Notes on a minibinder for a bacterial GIY-YIG domain-containing protein

The target is a bacterial GIY-YIG domain-containing protein.

Target sequence: MSYWVYIITNRPHGTLYVGVTGELERRIWQHKTGALEGFSKRYALKRLVHFEQFREVTSAIDREKRIKGWLRQKKIDLITRTNPLWRDLSEGWYGDKAGP

Starting binder sequence: MTKEEKKEKILEEINGILQIVLNNEEMIRANEKKGGISEEFAEAIENEDDEKILEIKEQLQKELGVSPKAIKERIKNVKRLFKLYKLLEEVEQ

Structure prediction before any mutation:
Amino acid sequence: MSYWVYIITNRPHGTLYVGVTGELERRIWQHKTGALEGFSKRYALKRLVHFEQFREVTSAIDREKRIKGWLRQKKIDLITRTNPLWRDLSEGWYGDKAGP
Amino acid sequence: MTKEEKKEKILEEINGILQIVLNNEEMIRANEKKGGISEEFAEAIENEDDEKILEIKEQLQKELGVSPKAIKERIKNVKRLFKLYKLLEEVEQ
């Protein structure tokens, strides 16, 4: 069983949300369909810009808490180091074109 | 206060509200039962469409099992998020 710490955003260098889940593909789909969002499409956090896999739930929770506690610039540095173009890492995951 | 300090304060408040909104189990389950209902609600609130807000509020309560407390909190938080994003846009200009 795998656990995931992830970061989503609305645009490059935009609003950052750090989450943890046991089902990354389902959780990101929920974000993309507005299932978890309480605002209009324009502000919705639908771009997956970073994720890390763990085997232990406690390790994932500890990592999530650590990243949440970072200053914003440190979170930006993490994303930029591994994803310098801030691409949506979930691109192509869902097969059917619901739209980009 | 500097432009960057204003921006950081706005983003901090946005993140606090997102912790509440994105982890509400009642709203998550409701949207899984009726896809798109969360986004429809947010759009109605953003547009101040009182008739549509009432319609969706009734669906959430009567059909989807969302408590009145969770609905009230959602409306409050969505309204605040929208204001904060508008302020952020103004600061970034």

All structures here are computed, and each outcome is a prediction of how binding changes, not a measurement.

The first candidate, Leu11→Val + Ala42→Ser + Glu89→Gln, is expected to hurt relative to the starting design. Binder Leu11 originally rests against target Arg72, Ala42 against target Gly38 and Phe39, and Glu89 forms a salt bridge with target Arg42 and a hydrogen bond with Tyr43. The mutant cannot be placed reliably. A shorter side chain, added polarity or the lost charge could each be responsible. The starting design remains the incumbent.

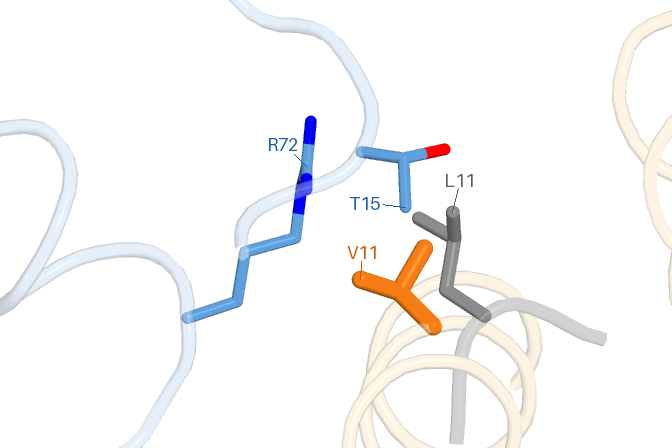
Leu11→Val near target Thr15 and Arg72, with the old side chain gray, the new one orange and target residues blue. Only one of the repeated predictions is pictured each time, with dashes for its possible hydrogen bonds; only those that persist from model to model count as bonds in the text.

With Glu92→Val, the modelled interaction gets weaker. This glutamate, on the binder's fourth helix, pairs with target Arg11. Valine cannot form a salt bridge, which may be why no dependable pose emerges. The mutation is dropped.

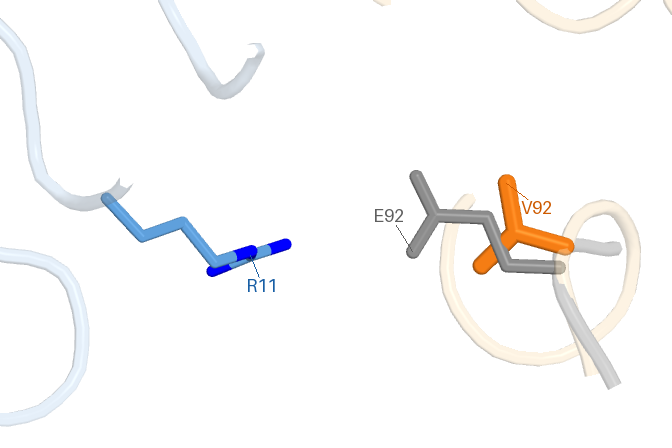
Glu92→Val laid onto the earlier pose, near target Arg11.

Glu89→Trp is also expected to hurt, and is set aside. A bulky neutral ring replaces the carboxylate that engages target Arg42 and Tyr43, and the binder's placement becomes uncertain. Both replacements tried here remove the charge, suggesting that the starting pose depends on it.

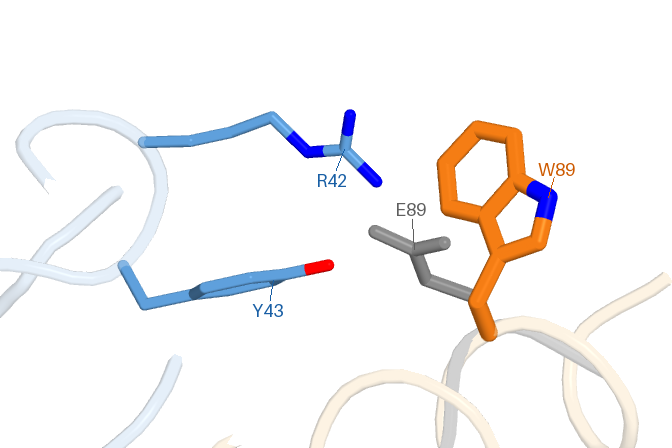
Glu89→Trp laid onto the earlier pose, near target Arg42 and Tyr43.

Glu39→Asp, in the second helix, weakens the modelled interaction and is not kept. The glutamate lies against target Lys41. Aspartate retains the charge with less reach, but it has no reliable pose, and that light contact does little to explain the loss.

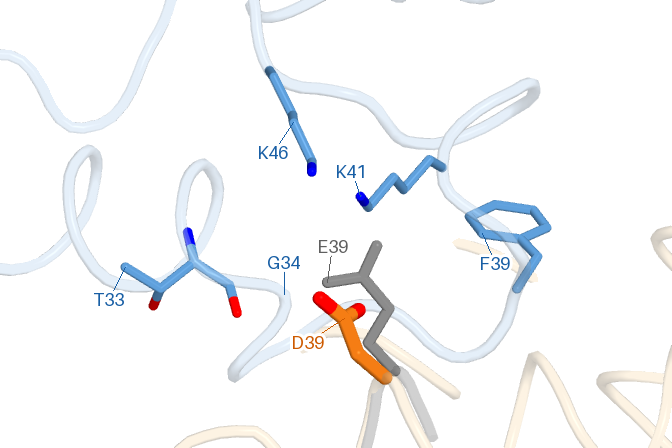
Glu39→Asp laid onto the earlier pose, near target Phe39, Lys41 and Lys46.

Next comes Asn15→Asp + Leu22→Met + Glu39→Lys, and the modelled interaction gets much stronger. In the first helix, Asn15 only grazes target Thr15 and Leu16, whereas Asp15 hydrogen-bonds to the Leu16 backbone and forms a salt bridge with Arg72. Met22 keeps the leucine's contacts with target Tyr17 and Glu37 and adds Phe39 and Leu45, as a long, flexible hydrophobic chain can. Lys39 hardly meets the target. Binder Val21 also reaches target Phe39, while binder Tyr85 loses its hydrogen bond to target Thr15. The new contacts point to positions 15 and 22, though this candidate cannot divide the credit. It becomes the incumbent.

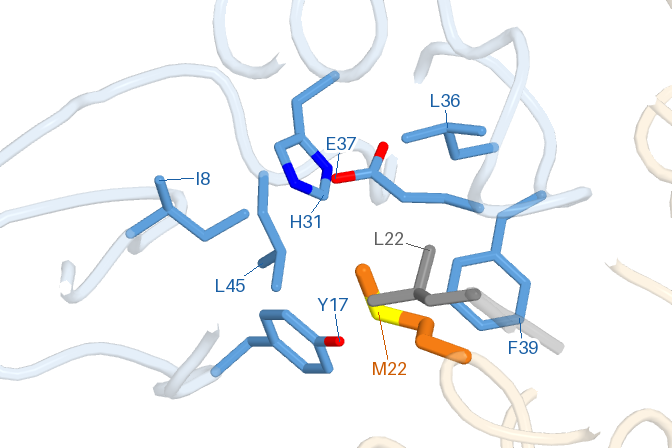
Leu22→Met among target Tyr17, Glu37, Phe39 and Leu45.

Leu18→Arg + Arg74→Glu + Leu81→His is expected to hurt badly. Binder Leu18 and Leu81 both lie against target Phe39, while Arg74 just brushes Gly38. No trustworthy pose remains. Putting charged or polar groups around the phenyl ring is a plausible cause, although the charge reversal at 74 may contribute. The incumbent stands.

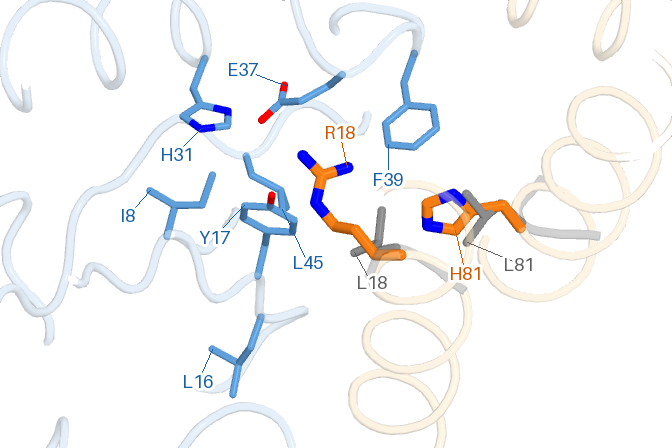
Leu18→Arg and Leu81→His laid onto the earlier pose, near target Leu16, Tyr17, Phe39 and Leu45.

For Glu12→Asp + Met22→Phe + Glu46→Ile, the modelled interaction is far weaker. Asp12 still touches target Arg72 but loses the glutamate's hydrogen bond to its backbone. Phe22 retains target Tyr17 and Leu45, exchanging Glu37 and Phe39 for His31 and Leu36. Ile46 trades a hydrogen bond with target Ser40 for contact with Phe39. The binder shifts, and its Leu18 and Val21 come away from target Phe39. Disrupted packing around that ring may outweigh the new hydrogen bonds that appear elsewhere. None of these mutations is retained.

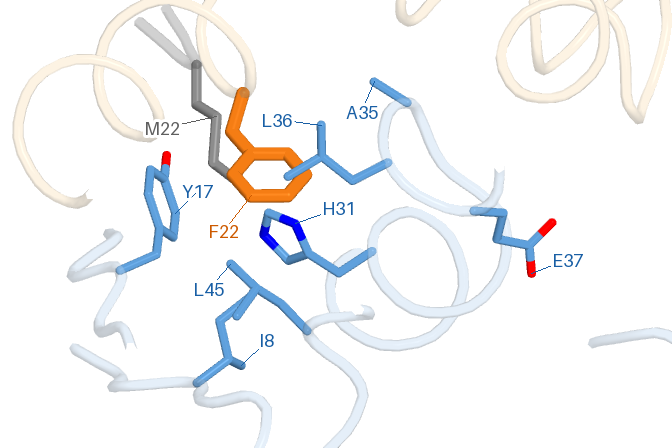
Met22→Phe among target Tyr17, His31, Leu36 and Leu45.

Asn23→Asp is expected to help a great deal. This first-helix residue keeps its hydrogen bond and packing with target Tyr17 and gains a salt bridge with Lys68. Binder Phe82 also settles against target Phe39. Because the side chain's shape is nearly unchanged, the charge is the likely source of the gain, and attraction to Lys68 apparently outweighs repulsion from nearby target Glu64. This is the new incumbent.

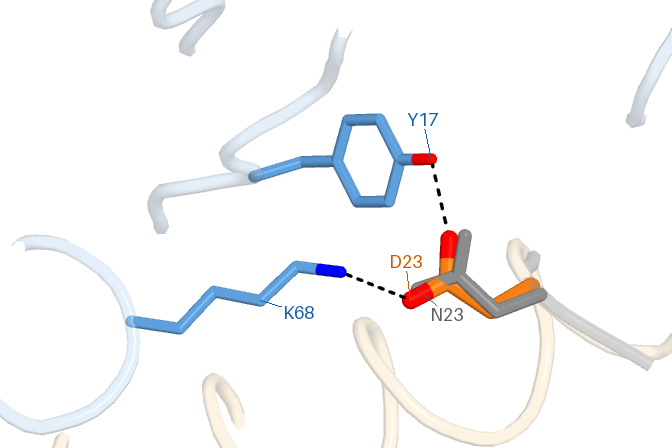
Asn23→Asp beside target Tyr17 and Lys68.

Under the reversion Asp15→Asn, the modelled interaction gets weaker. Asparagine preserves the hydrogen bond to the target Leu16 backbone and the packing with Leu16 and Arg72, but not the salt bridge with Arg72. Binder Met22 also loses target Leu45, and Lys39 loses target Gly38. This isolates one of the earlier mutations and suggests that the charge at 15 matters beyond the hydrogen bond. Asp15 stays.

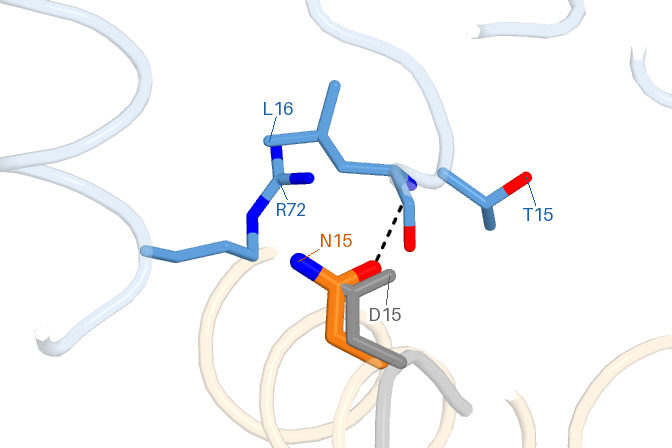
Asp15→Asn beside target Thr15, Leu16 and Arg72.

Phe82→Met leaves the modelled interaction about the same. The fourth-helix phenylalanine touches target Phe39, while methionine finds no lasting contact. Binder Glu46 gains a hydrogen bond to the target Ser40 backbone, and Met22 loses target Leu45. Either these changes offset each other or the ring contributes little. The incumbent keeps Phe82.

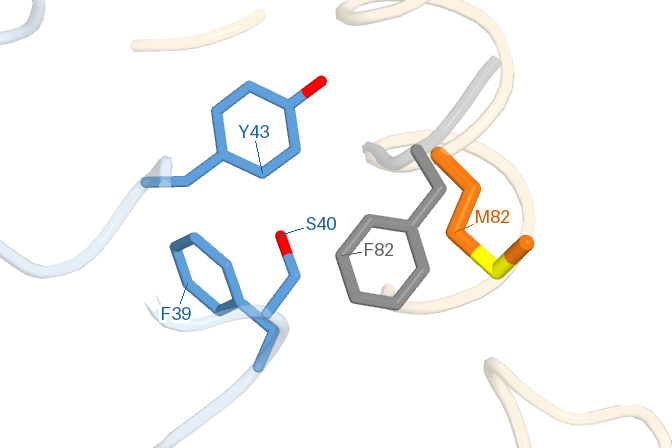
Phe82→Met near target Phe39, Ser40 and Tyr43.

The combination Glu12→Asp + Asp15→Gly + Tyr85→Phe is expected to hurt severely. The binder adopts a different pose. Position 12 leaves target Arg72 for a salt bridge with Arg27, Gly15 gives up Leu16 and Arg72 for a backbone hydrogen bond to Lys68, and position 85 moves from Tyr43 to Ile61. Glycine removes a useful carboxylate and tends to destabilize helices, so it is a reasonable suspect, but not the only one. The candidate is discarded.

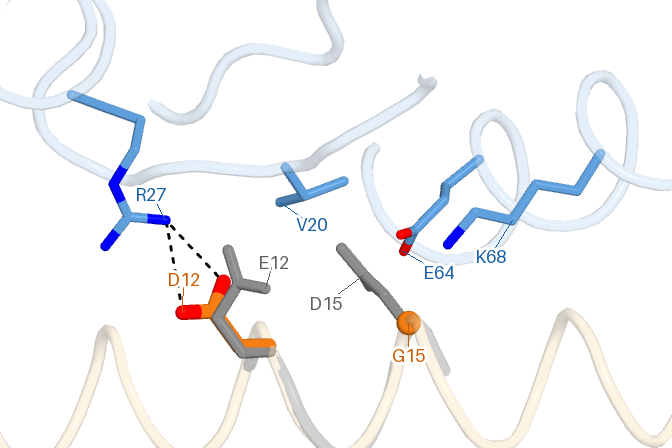
Asp15→Gly and Glu12→Asp, with the old binder laid onto the new pose, near target Arg27, Glu64 and Lys68.

Glu8→Ala + Ile14→Val + Asp23→Asn makes the modelled interaction much weaker. Ala8 loses the salt bridge with target Arg72, Val14 keeps the isoleucine's contact with Thr15, and Asn23 still hydrogen-bonds to Tyr17 but no longer pairs with Lys68. Undoing the favorable mutation at 23 could account for much of the loss, with the other two shares unknown. The incumbent is unchanged.

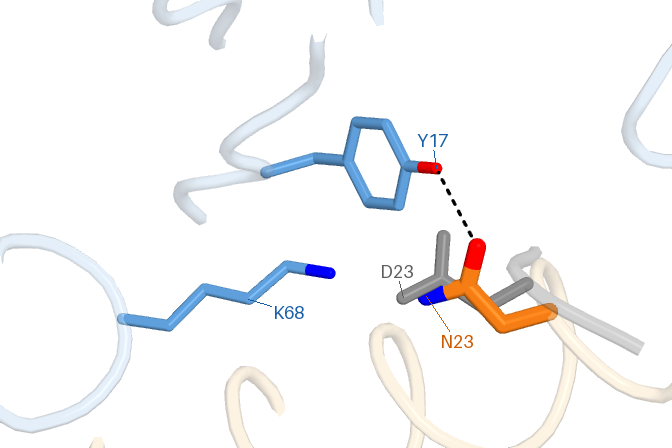
Asp23→Asn beside target Tyr17 and Lys68.

With Lys7→Arg + Leu11→Asp + Tyr85→Gln, the modelled interaction gets stronger. Position 7 has no persistent target contact before or after. Asp11 lies against target Arg72 as leucine did and adds a salt bridge, while Gln85 retains only a trace of the tyrosine's contact with Tyr43. The pose shifts: binder Ile14 and Leu18 now meet target Tyr43, Gln19 meets Val18, and Glu8 gives up its salt bridge with Arg72. The new charge pair and the repacking around Tyr43 may both contribute. All three mutations pass into the incumbent.

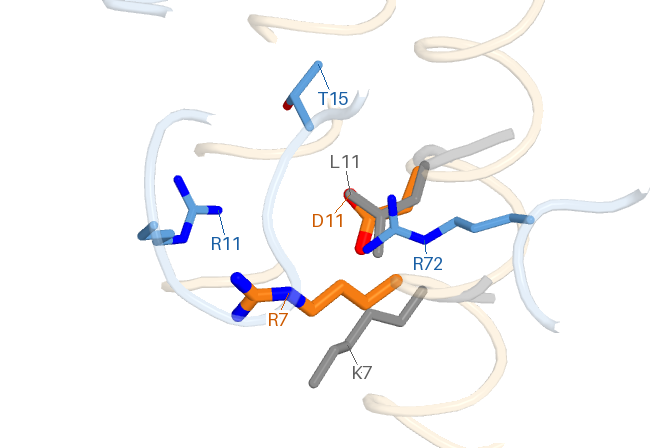
Leu11→Asp and Lys7→Arg near target Arg11, Thr15 and Arg72.

Glu12→Asp + Glu25→Pro + Gln85→Tyr is expected to hurt greatly and is rejected. In the incumbent, Glu12 lies along target Leu71 and Arg72 and bonds to the Arg72 backbone, and Glu25 contacts Gly38 and bonds to the Phe39 backbone. The mutant has no credible pose. Proline could distort the first helix, aspartate may fall short, and the restored tyrosine may not fit the shifted interface.

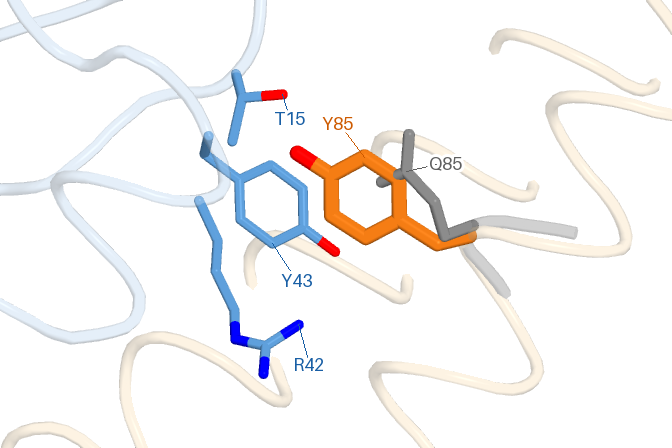
Gln85→Tyr laid onto the earlier pose, near target Thr15, Arg42 and Tyr43.

The modelled interaction weakens sharply with Asp15→Ser + Glu25→Lys + Glu46→Ile. These mutations remove the carboxylates that engage target Arg72, the Phe39 backbone and Arg42, respectively, and the complex cannot be modelled with confidence. Making the binder more positive probably suits this arginine-bearing surface poorly. The incumbent holds.

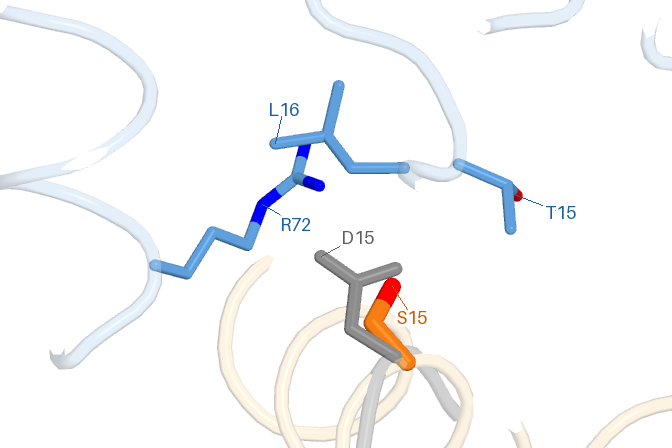
Asp15→Ser laid onto the earlier pose, near target Thr15, Leu16 and Arg72.

Glu12→Ala + Asp15→Met + Leu18→Met is expected to hurt substantially. The first two remove side chains that bond to the target backbone at Arg72 and Leu16, along with a salt bridge to Arg72. The third alters a leucine seated against target Phe39 and Tyr43. The resulting pose is unreliable. Loss of the polar anchors seems the likelier cause, though Met18 is not tested alone. These mutations are left out.

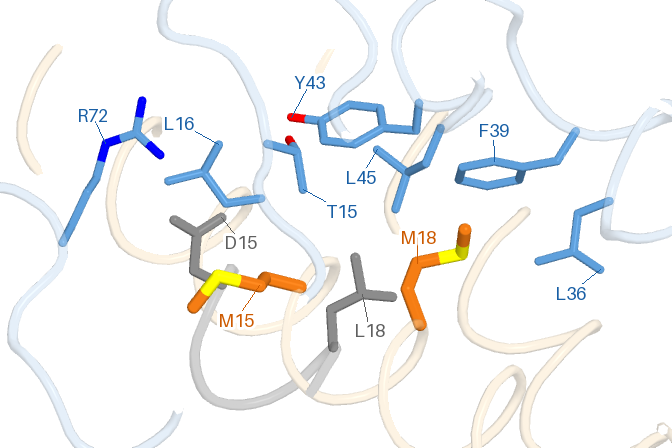
Leu18→Met and Asp15→Met near target Leu16, Phe39, Tyr43 and Arg72.

The best design overall therefore carries Lys7→Arg + Leu11→Asp + Asn15→Asp + Leu22→Met + Asn23→Asp + Tyr85→Gln + Glu39→Lys. Its modelled interaction is far stronger than that of the starting design, and its interface is predicted with confidence.

Final binder sequence: MTKEEKREKIDEEIDGILQIVMDNEEMIRANEKKGGISKEFAEAIENEDDEKILEIKEQLQKELGVSPKAIKERIKNVKRLFKLQKLLEEVEQ

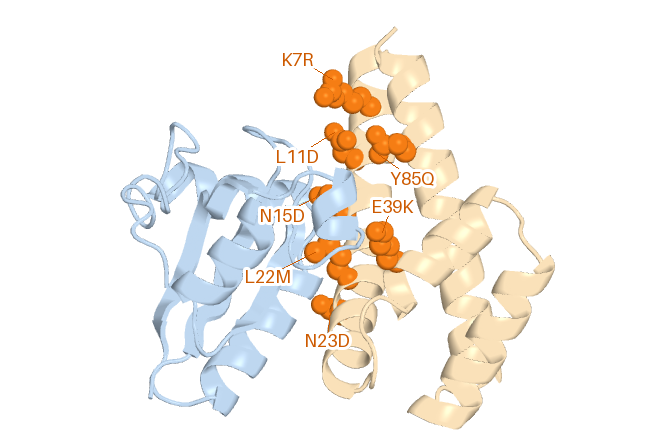
The final complex, with the target pale blue, the binder pale orange and the side chains that differ from the start as orange spheres.

The predictions favor a binder whose first helix places acidic side chains on either side of a hydrophobic patch. Aspartate at 15, facing target Arg72 and the Leu16 backbone, and aspartate at 23, facing Tyr17 and Lys68, have the clearest support, since each beats asparagine in a direct comparison. Asp11 and Glu12 also engage target Arg72, although their value is inferred only from combined mutations.

Target Phe39, Tyr43 and Leu45 appear to want nonpolar partners. Binder Ile14, Leu18, Val21 and Met22 provide these, with Ala42, Val78, Leu81 and Phe82 also surrounding Phe39, though methionine serves about as well at 82. Around this patch, binder Gln19 and Glu25 bond to the target backbone, and Glu26, Lys39 and Glu46 pair with target Arg27, Glu37 and Arg42, respectively. Glu89 and Glu92 seem to matter in the starting pose but are not among the final contacts.

The predictions argue against neutralizing position 15 or 23. More tentatively, because these mutations always come with others, they disfavor shortening Glu12, replacing Glu25 or Glu46, putting an aromatic ring at 22, and introducing polar or charged side chains at 18 and 81, where the binder covers target Phe39.